# Editing a nanobody against a Varibaculum RelE/ParE family toxin

The target is a type II toxin-antitoxin system RelE/ParE family toxin from Varibaculum.

Target sequence: MGSYLIKYSDEALQDLKNIFEYIAIQLREPVIAAAQVNRIRECIRSLEQFPARNKVVAWEPWHSLEMRQIPVDNFIAFYTIDNDTSAVNVVRVFYGKRDVQSYVRQSS

Starting nanobody, numbered sequentially along the chain: QVQLVESGGGLVRTGGSLRLSCAASGSKLEFYETKWYRQAPGLQREWIATIYYFGYPVYASSVEGRFTGSRENEETVYLYLNNLEPEDTAVYYCEVEDLLTGKRYWGQGTQVTVSS

Computed backbone of the complex, before any changes:
């Protein structure tokens, strides 16, 4: 049972930065913002072990891409597993009440 | 290949200040997180600060208010050590995580010695 490297896309890193800036700047809570990003990153780091434990999303186009999700507080991280390279690719991090399915389909 | 070099250590009297740097060479890292640790002889490594990839720093309670971390550019992170006490004597290390590749790097450390 191997350990996986956790790799973030540019988009996922921008998503996390946006989450930080919203809480830190717009809500004026920088300590809470750092804590939130830290919790998201720690939850994602847990995918170093058993990343297939979370189900593939049920909707296209991400079902066919074997996109998986892991919730953390009010956020959802989306990722794929590359077993050939033993890597988890973190693709996006969205606020959980966002209509992610519609957003992804319109953006394609 | 990324190589980390810590520098700025030295001998200083109690109450003095030092600026440590953690510089990456070999490749520029675009999205990276830096952590600072220290290790006194015979003790376990102690986490003292994290500078997140978007520049925000957090500190261990043992150094908060005295130490300040900052990211000056894509290659160098600084740790300003103020109001140093003999208990701060240790080898100081930086660890860098490249978030795009998942790889982690350590430097060889820089010695800080605080005399009474």

All structures here are predicted, and the binding outcomes are computed from them rather than measured.

## 1. Thr34Val and Tyr53Phe

In the Thr34Val and Tyr53Phe variant, the predicted interaction with the target is strengthened. In CDR2, Tyr53 hydrogen-bonds to the target backbone at Leu13 and Lys17. Phe53 gives up those bonds but keeps touching Leu13 and adds Leu16, suggesting that a plain ring suits this greasy helical surface. Position 34 in CDR1 makes no lasting contact either way, though it could matter indirectly. Both edits carry forward, making this the current lead.

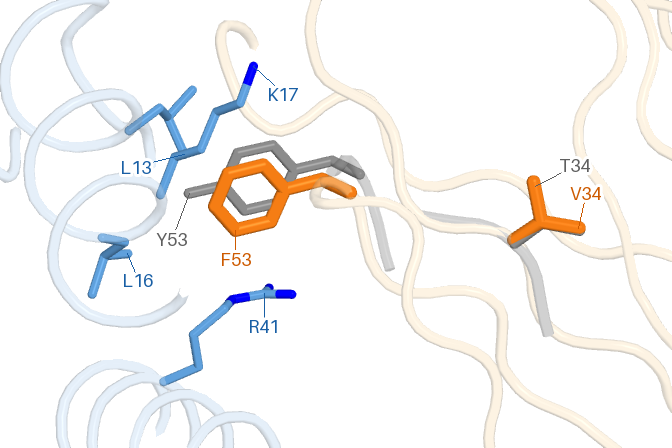
Tyr53Phe and Thr34Val with target Leu13, Leu16, Lys17 and Arg41, showing old side chains in gray, new ones in orange and target residues in blue. Here and below, any dashes link polar atoms that lie close in one sampled model; the text follows the consensus of the predictions, so the two can differ.

## 2. Tyr52Glu, Phe53Tyr and Leu100Met

From what the model says, this trio likely diminishes binding. Glu52 in CDR2 gains a salt bridge to target Arg41, but Tyr53 loses Leu16. In CDR3, Met100 only grazes the target's Asp10 and Leu13, where leucine sat firmly. The new charge pair apparently cannot make up for looser packing.

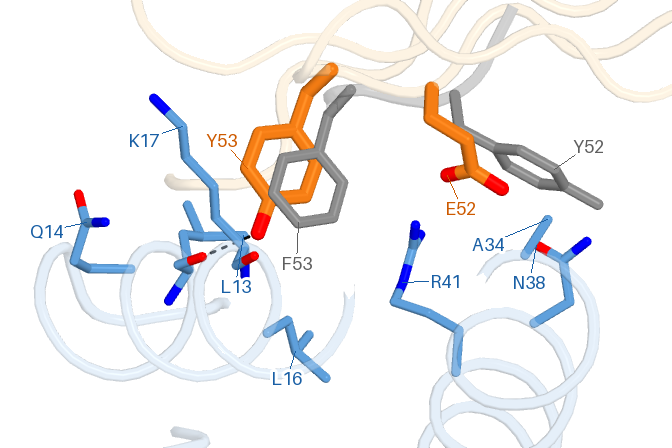
Phe53Tyr and Tyr52Glu near target Leu13, Leu16, Lys17, Asn38 and Arg41.

## 3. Tyr52His and Leu99Ile

Predicted binding after Tyr52His and Leu99Ile is far worse than that of the current lead. The model cannot place this variant reliably. In the lead, CDR3's Leu99 forms a backbone hydrogen bond with Tyr8 on a target strand and nestles against Leu13 and Arg41. Isoleucine branches closer to the backbone and may fit poorly, though His52 could also be responsible.

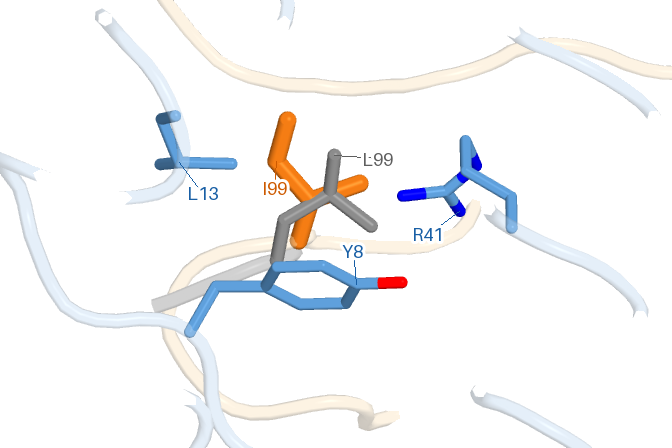
Leu99Ile with target Tyr8, Leu13 and Arg41.

## 4. Phe53Tyr, Glu97Tyr and Leu99Trp

This variant is predicted to bind the target much less avidly than the current lead. No dependable pose emerges, so only the old contacts offer clues. Replacing CDR3's Glu97 removes the charge that pairs with target Arg41, and tryptophan may be too bulky for Leu99's place beside Leu13.

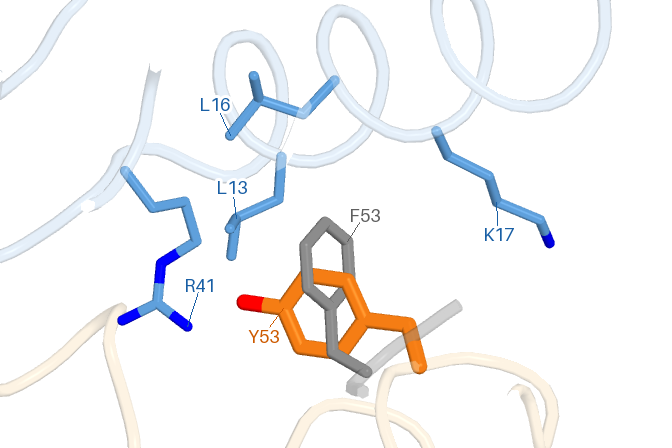
Phe53Tyr laid onto the earlier design's pose, with target Leu13, Leu16, Lys17 and Arg41.

## 5. Phe53Tyr and Leu99Phe

Owing to these two edits, the modelled complex weakens sharply. Its geometry is again uncertain, even with Glu97 intact. The starting nanobody carries Tyr53 and still docks, so suspicion falls mainly on Phe99, whose rigid ring may disturb the backbone pairing with target Tyr8.

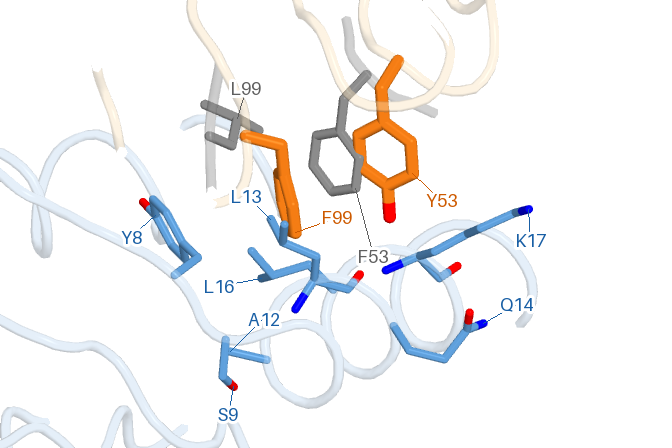
Leu99Phe and Phe53Tyr laid onto the earlier design's pose, near target Tyr8, Leu13, Leu16 and Lys17.

## 6. Phe53Val and Tyr56Trp

With Phe53Val and Tyr56Trp, the binder is expected to rank below the current lead. Valine seems too short to reach the target's Leu13 and Leu16, and both contacts disappear. Further along CDR2, Trp56 keeps target Pro30 and Ala34 and gains a backbone hydrogen bond to Asn38, but loses Phe20. New polar contacts elsewhere apparently do not repay the lost hydrophobic ones.

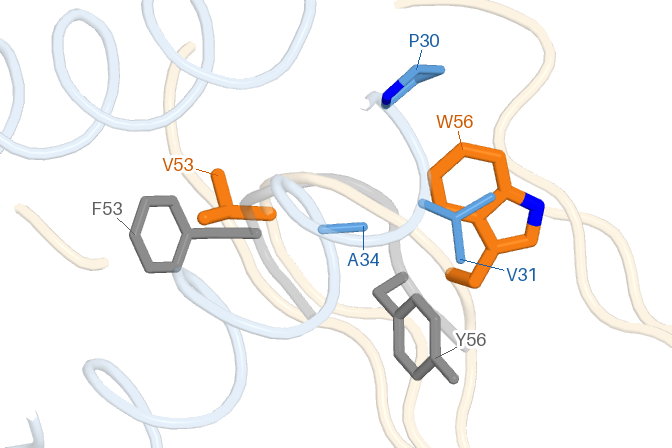
Tyr56Trp and Phe53Val with target Pro30, Val31 and Ala34, the old binder laid onto the new pose.

## 7. Leu99Met and Arg104Glu

In the Leu99Met and Arg104Glu variant, the predicted interaction is greatly weakened. The model settles on no trustworthy arrangement. Arg104 in CDR3 lies near target Arg45, so reversing its charge could relieve repulsion, but it also paired with target Glu48 in the starting design. Flexible methionine may also fill Leu99's site less well. The two effects cannot be separated.

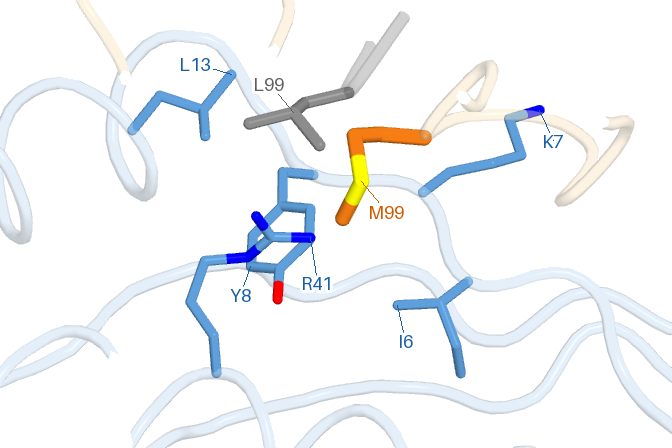
Leu99Met laid onto the earlier design's pose, near target Tyr8, Leu13 and Arg41.

## 8. Leu99Phe and Arg104Ile

The model suggests that this pair greatly diminishes binding. The nanobody shifts, and Phe99 retains only target Arg41, losing Leu13 and the backbone bond to Tyr8. Ile104 finds no stable partner. The binder's Glu33 also loses its salt bridge to Arg41, and Phe53 leaves Leu13, consistent with position 99 helping to align the other loops.

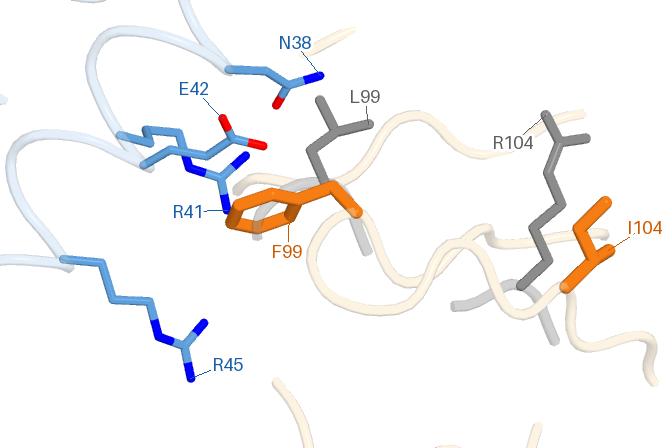
Leu99Phe and Arg104Ile near target Asn38, Arg41, Glu42 and Arg45, the old binder laid onto the new pose.

## 9. Tyr52Phe and Leu100Arg

Predicted binding after Tyr52Phe and Leu100Arg is better than that of the current lead. Tyr52 only skimmed target Ala34 and Asn38, whereas Phe52, lacking the hydroxyl, settles against both and Val37. Arg100 keeps the Leu13 contact and forms a salt bridge with target Asp10, offering a hydrocarbon stem to one and a positive tip to the other. Either edit could drive the gain, and both join the lead.

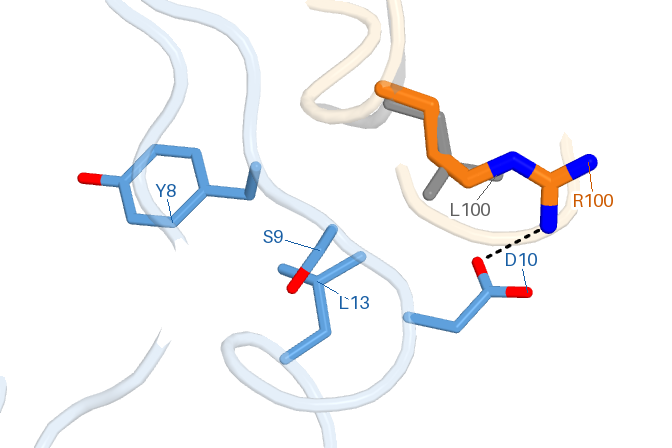
Leu100Arg with target Tyr8, Ser9, Asp10 and Leu13.

## 10. Phe31Thr and Phe53Tyr

This variant is expected to bind about as well as the current lead. In CDR1, the smaller Thr31 still touches target Leu13. Tyr53 trades its Leu16 contact for hydrogen bonds to the backbone of Leu13 and Lys17. Tyrosine therefore seems workable at 53, at least alongside Thr31. Neither edit is kept.

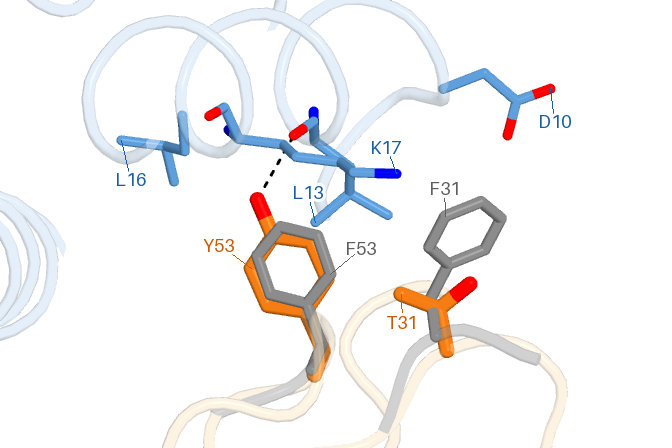
Phe53Tyr and Phe31Thr with target Asp10, Leu13, Leu16 and Lys17.

## 11. Phe52Trp, Tyr56Thr and Arg100Tyr

Owing to these three edits, the predicted complex weakens greatly. Thr56 hardly reaches the target's Phe20, Pro30 and Ala34, a nonpolar patch that the tyrosine ring covered. Trp52 reaches target Leu16 while Phe53 loses it, hinting at crowding. Tyr100 replaces the salt bridge to Asp10 with a hydrogen bond. Each change could contribute.

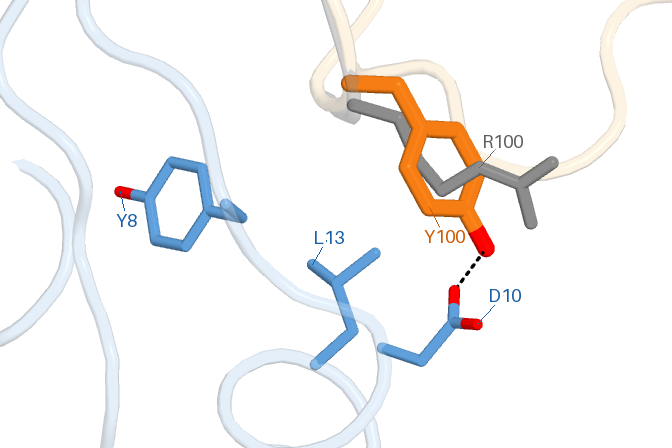
Arg100Tyr with target Tyr8, Asp10 and Leu13.

## 12. Phe53Leu and Leu99Arg

With Phe53Leu and Leu99Arg, the binder is predicted to rank far below the current lead. It docks differently, with Leu53 moving from the target's Leu13, Leu16 and Lys17 to Phe20, Ala34 and Val37. Arg99 lies against Asn38, and the backbone bond to Tyr8 is gone. A positive charge is plausibly unwelcome in Leu99's original site next to target Arg41.

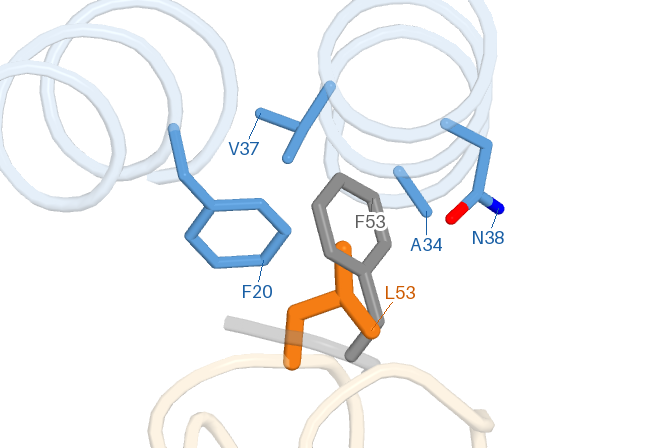
Phe53Leu with target Phe20, Ala34, Val37 and Asn38, the old binder laid onto the new pose.

## 13. Phe54Tyr, Leu99Gln and Arg104Tyr

In this variant, the computed interaction is much weakened. Gln99 keeps the backbone bond to target Tyr8 and hydrogen-bonds to Arg41, but no longer packs against either. In CDR2, Tyr54 gains hydrogen bonds to target Asn38 and Arg41 while losing Lys17. Tyr104 gives up the salt bridge to target Glu48. The added hydrogen bonds may not cover the cost of pulling polar groups out of water.

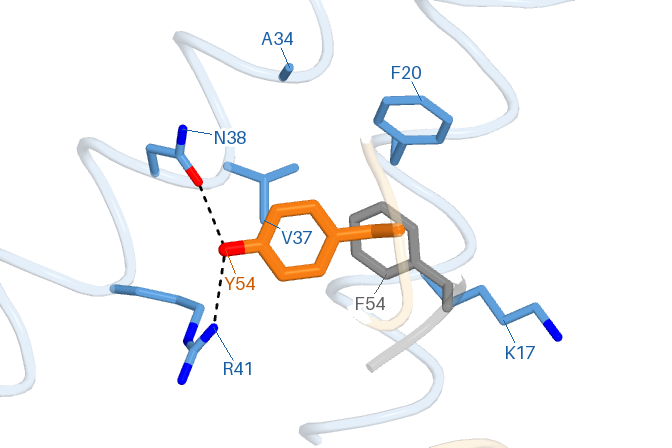
Phe54Tyr with target Lys17, Phe20, Val37, Asn38 and Arg41.

## 14. Leu99Trp and Arg100Phe

According to the model, Leu99Trp with Arg100Phe likely diminishes binding severely. The variant has no credible docked position. Two large rings now occupy the stretch of CDR3 that meets target Tyr8 and Leu13, and the charge that paired with Asp10 is gone. Crowding is a reasonable guess, but no new contacts confirm it.

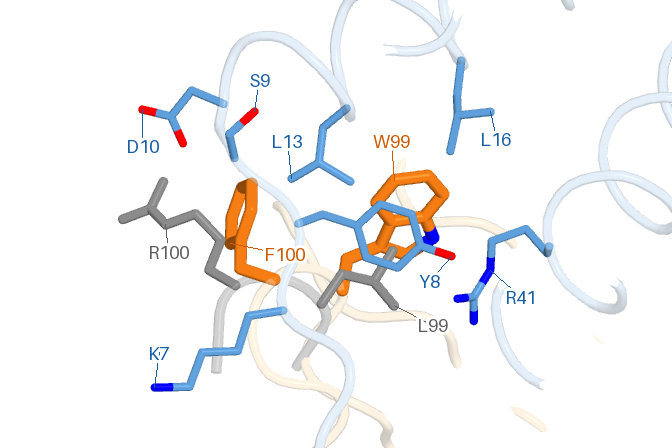
Leu99Trp and Arg100Phe laid onto the earlier design's pose, near target Tyr8, Asp10, Leu13 and Arg41.

## 15. Phe52Tyr and Gly102Ile

Predicted binding after Phe52Tyr and Gly102Ile is on par with that of the current lead. In CDR3, Ile102 rests along the target strand at Leu5, Ile6 and Lys7, which glycine only brushed. Tyr52 keeps target Asn38 but loses Ala34 and Val37, and salt bridges from the binder's Glu33 to Arg45 and Glu97 to Arg41 disappear. Gains and losses may cancel, and the lead is unchanged.

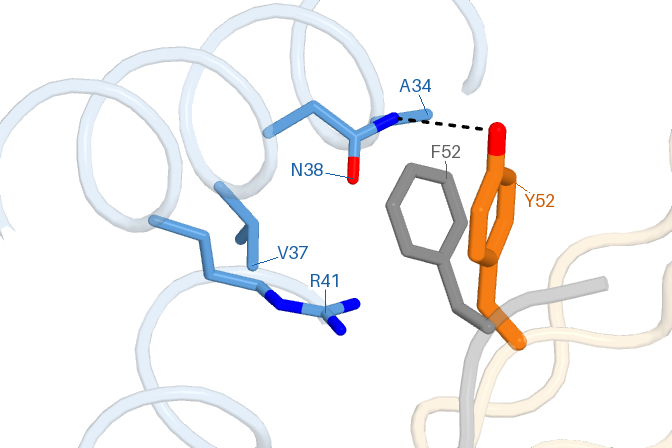
Phe52Tyr with target Ala34, Val37, Asn38 and Arg41.

## 16. Lys28Thr, Glu33Asp and Gly102Ala

This variant is predicted to bind more avidly than the current lead. Ala102 sets a methyl group against target Leu5. In CDR1, the shorter Asp33 keeps the salt bridge to Arg41 but drops Arg45, while position 28 makes no lasting contact before or after. The binder's Glu30 gains a salt bridge to target Lys17 and Phe53 reaches Arg41, although Glu97 loses its bridge there. The contacts single out no one cause, and all three edits carry forward.

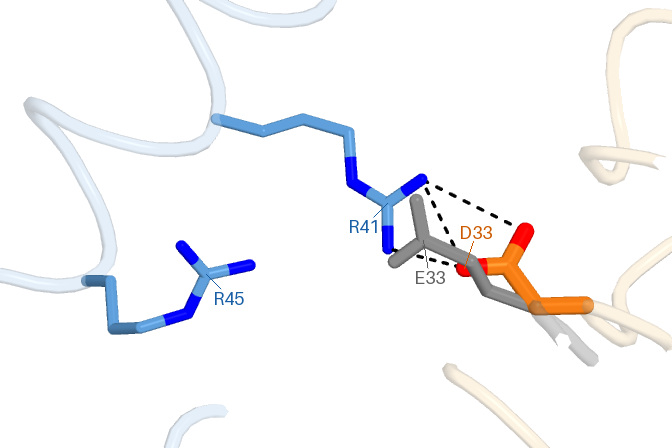
Glu33Asp with target Arg41 and Arg45.

## 17. Phe31Asn, Arg100Asn and Thr101Asp

Owing to these edits, the modelled complex weakens drastically. Its pose is too uncertain to interpret. In the lead, Phe31 lies across target Asp10, Leu13 and Lys17, while Arg100 and Thr101 touch the target only lightly. Two asparagines may leave Leu13 poorly covered, and Asp101 adds negative charge to a loop that passes Asp10. The lead stays as it is.

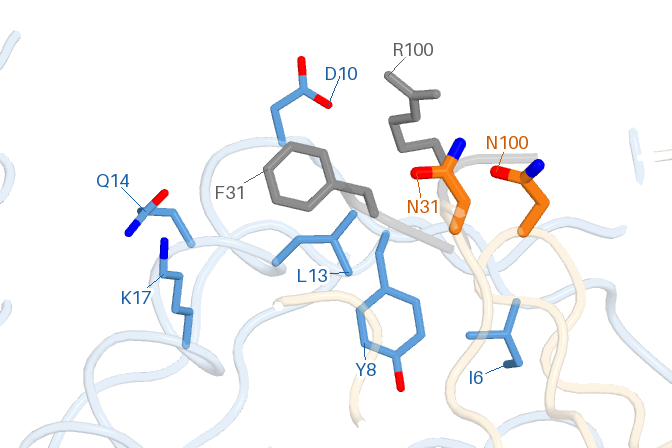
Arg100Asn and Phe31Asn laid onto the earlier design's pose, near target Tyr8, Asp10, Leu13 and Lys17.

## What this target wants

Variant 16 is the best overall, predicted to bind far better than the starting nanobody and with a confidently modelled interface. It carries Lys28Thr, Glu33Asp, Thr34Val, Tyr52Phe, Tyr53Phe, Leu100Arg and Gly102Ala.

Final sequence: QVQLVESGGGLVRTGGSLRLSCAASGSTLEFYDVKWYRQAPGLQREWIATIFFFGYPVYASSVEGRFTGSRENEETVYLYLNNLEPEDTAVYYCEVEDLRTAKRYWGQGTQVTVSS

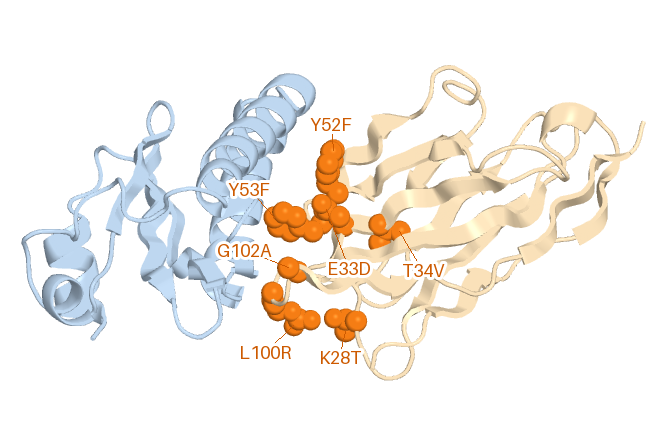
The whole final complex, with the target in pale blue, the binder in pale orange and side chains that differ from the start as orange spheres.

The predictions favor leucine at binder position 99, with its backbone bonded to target Tyr8 and its side chain between Leu13 and Arg41. Every variant replacing it fares far worse, although each also carries other edits.

They also favor aromatic CDR2 residues over the target's helices: Phe52 at Asn38, Phe53 at Leu13 and Leu16, Phe54 at Phe20 and Val37, and Tyr56 at Phe20, Pro30 and Ala34. Tyrosine can be tolerated at 52 or 53. In CDR1, Phe31 helps cover Leu13, though threonine appears acceptable there.

Around this core, the models favor acidic residues at 30 and 33, facing target Lys17 and Arg41, and a small nonpolar side chain at 102 against Leu5. Arginine suits position 100 near Asp10, though its salt bridge does not persist in the final design.

The predictions argue against replacing Leu99, shrinking the rings at 53 or 56, and giving up hydrophobic packing for extra polar contacts.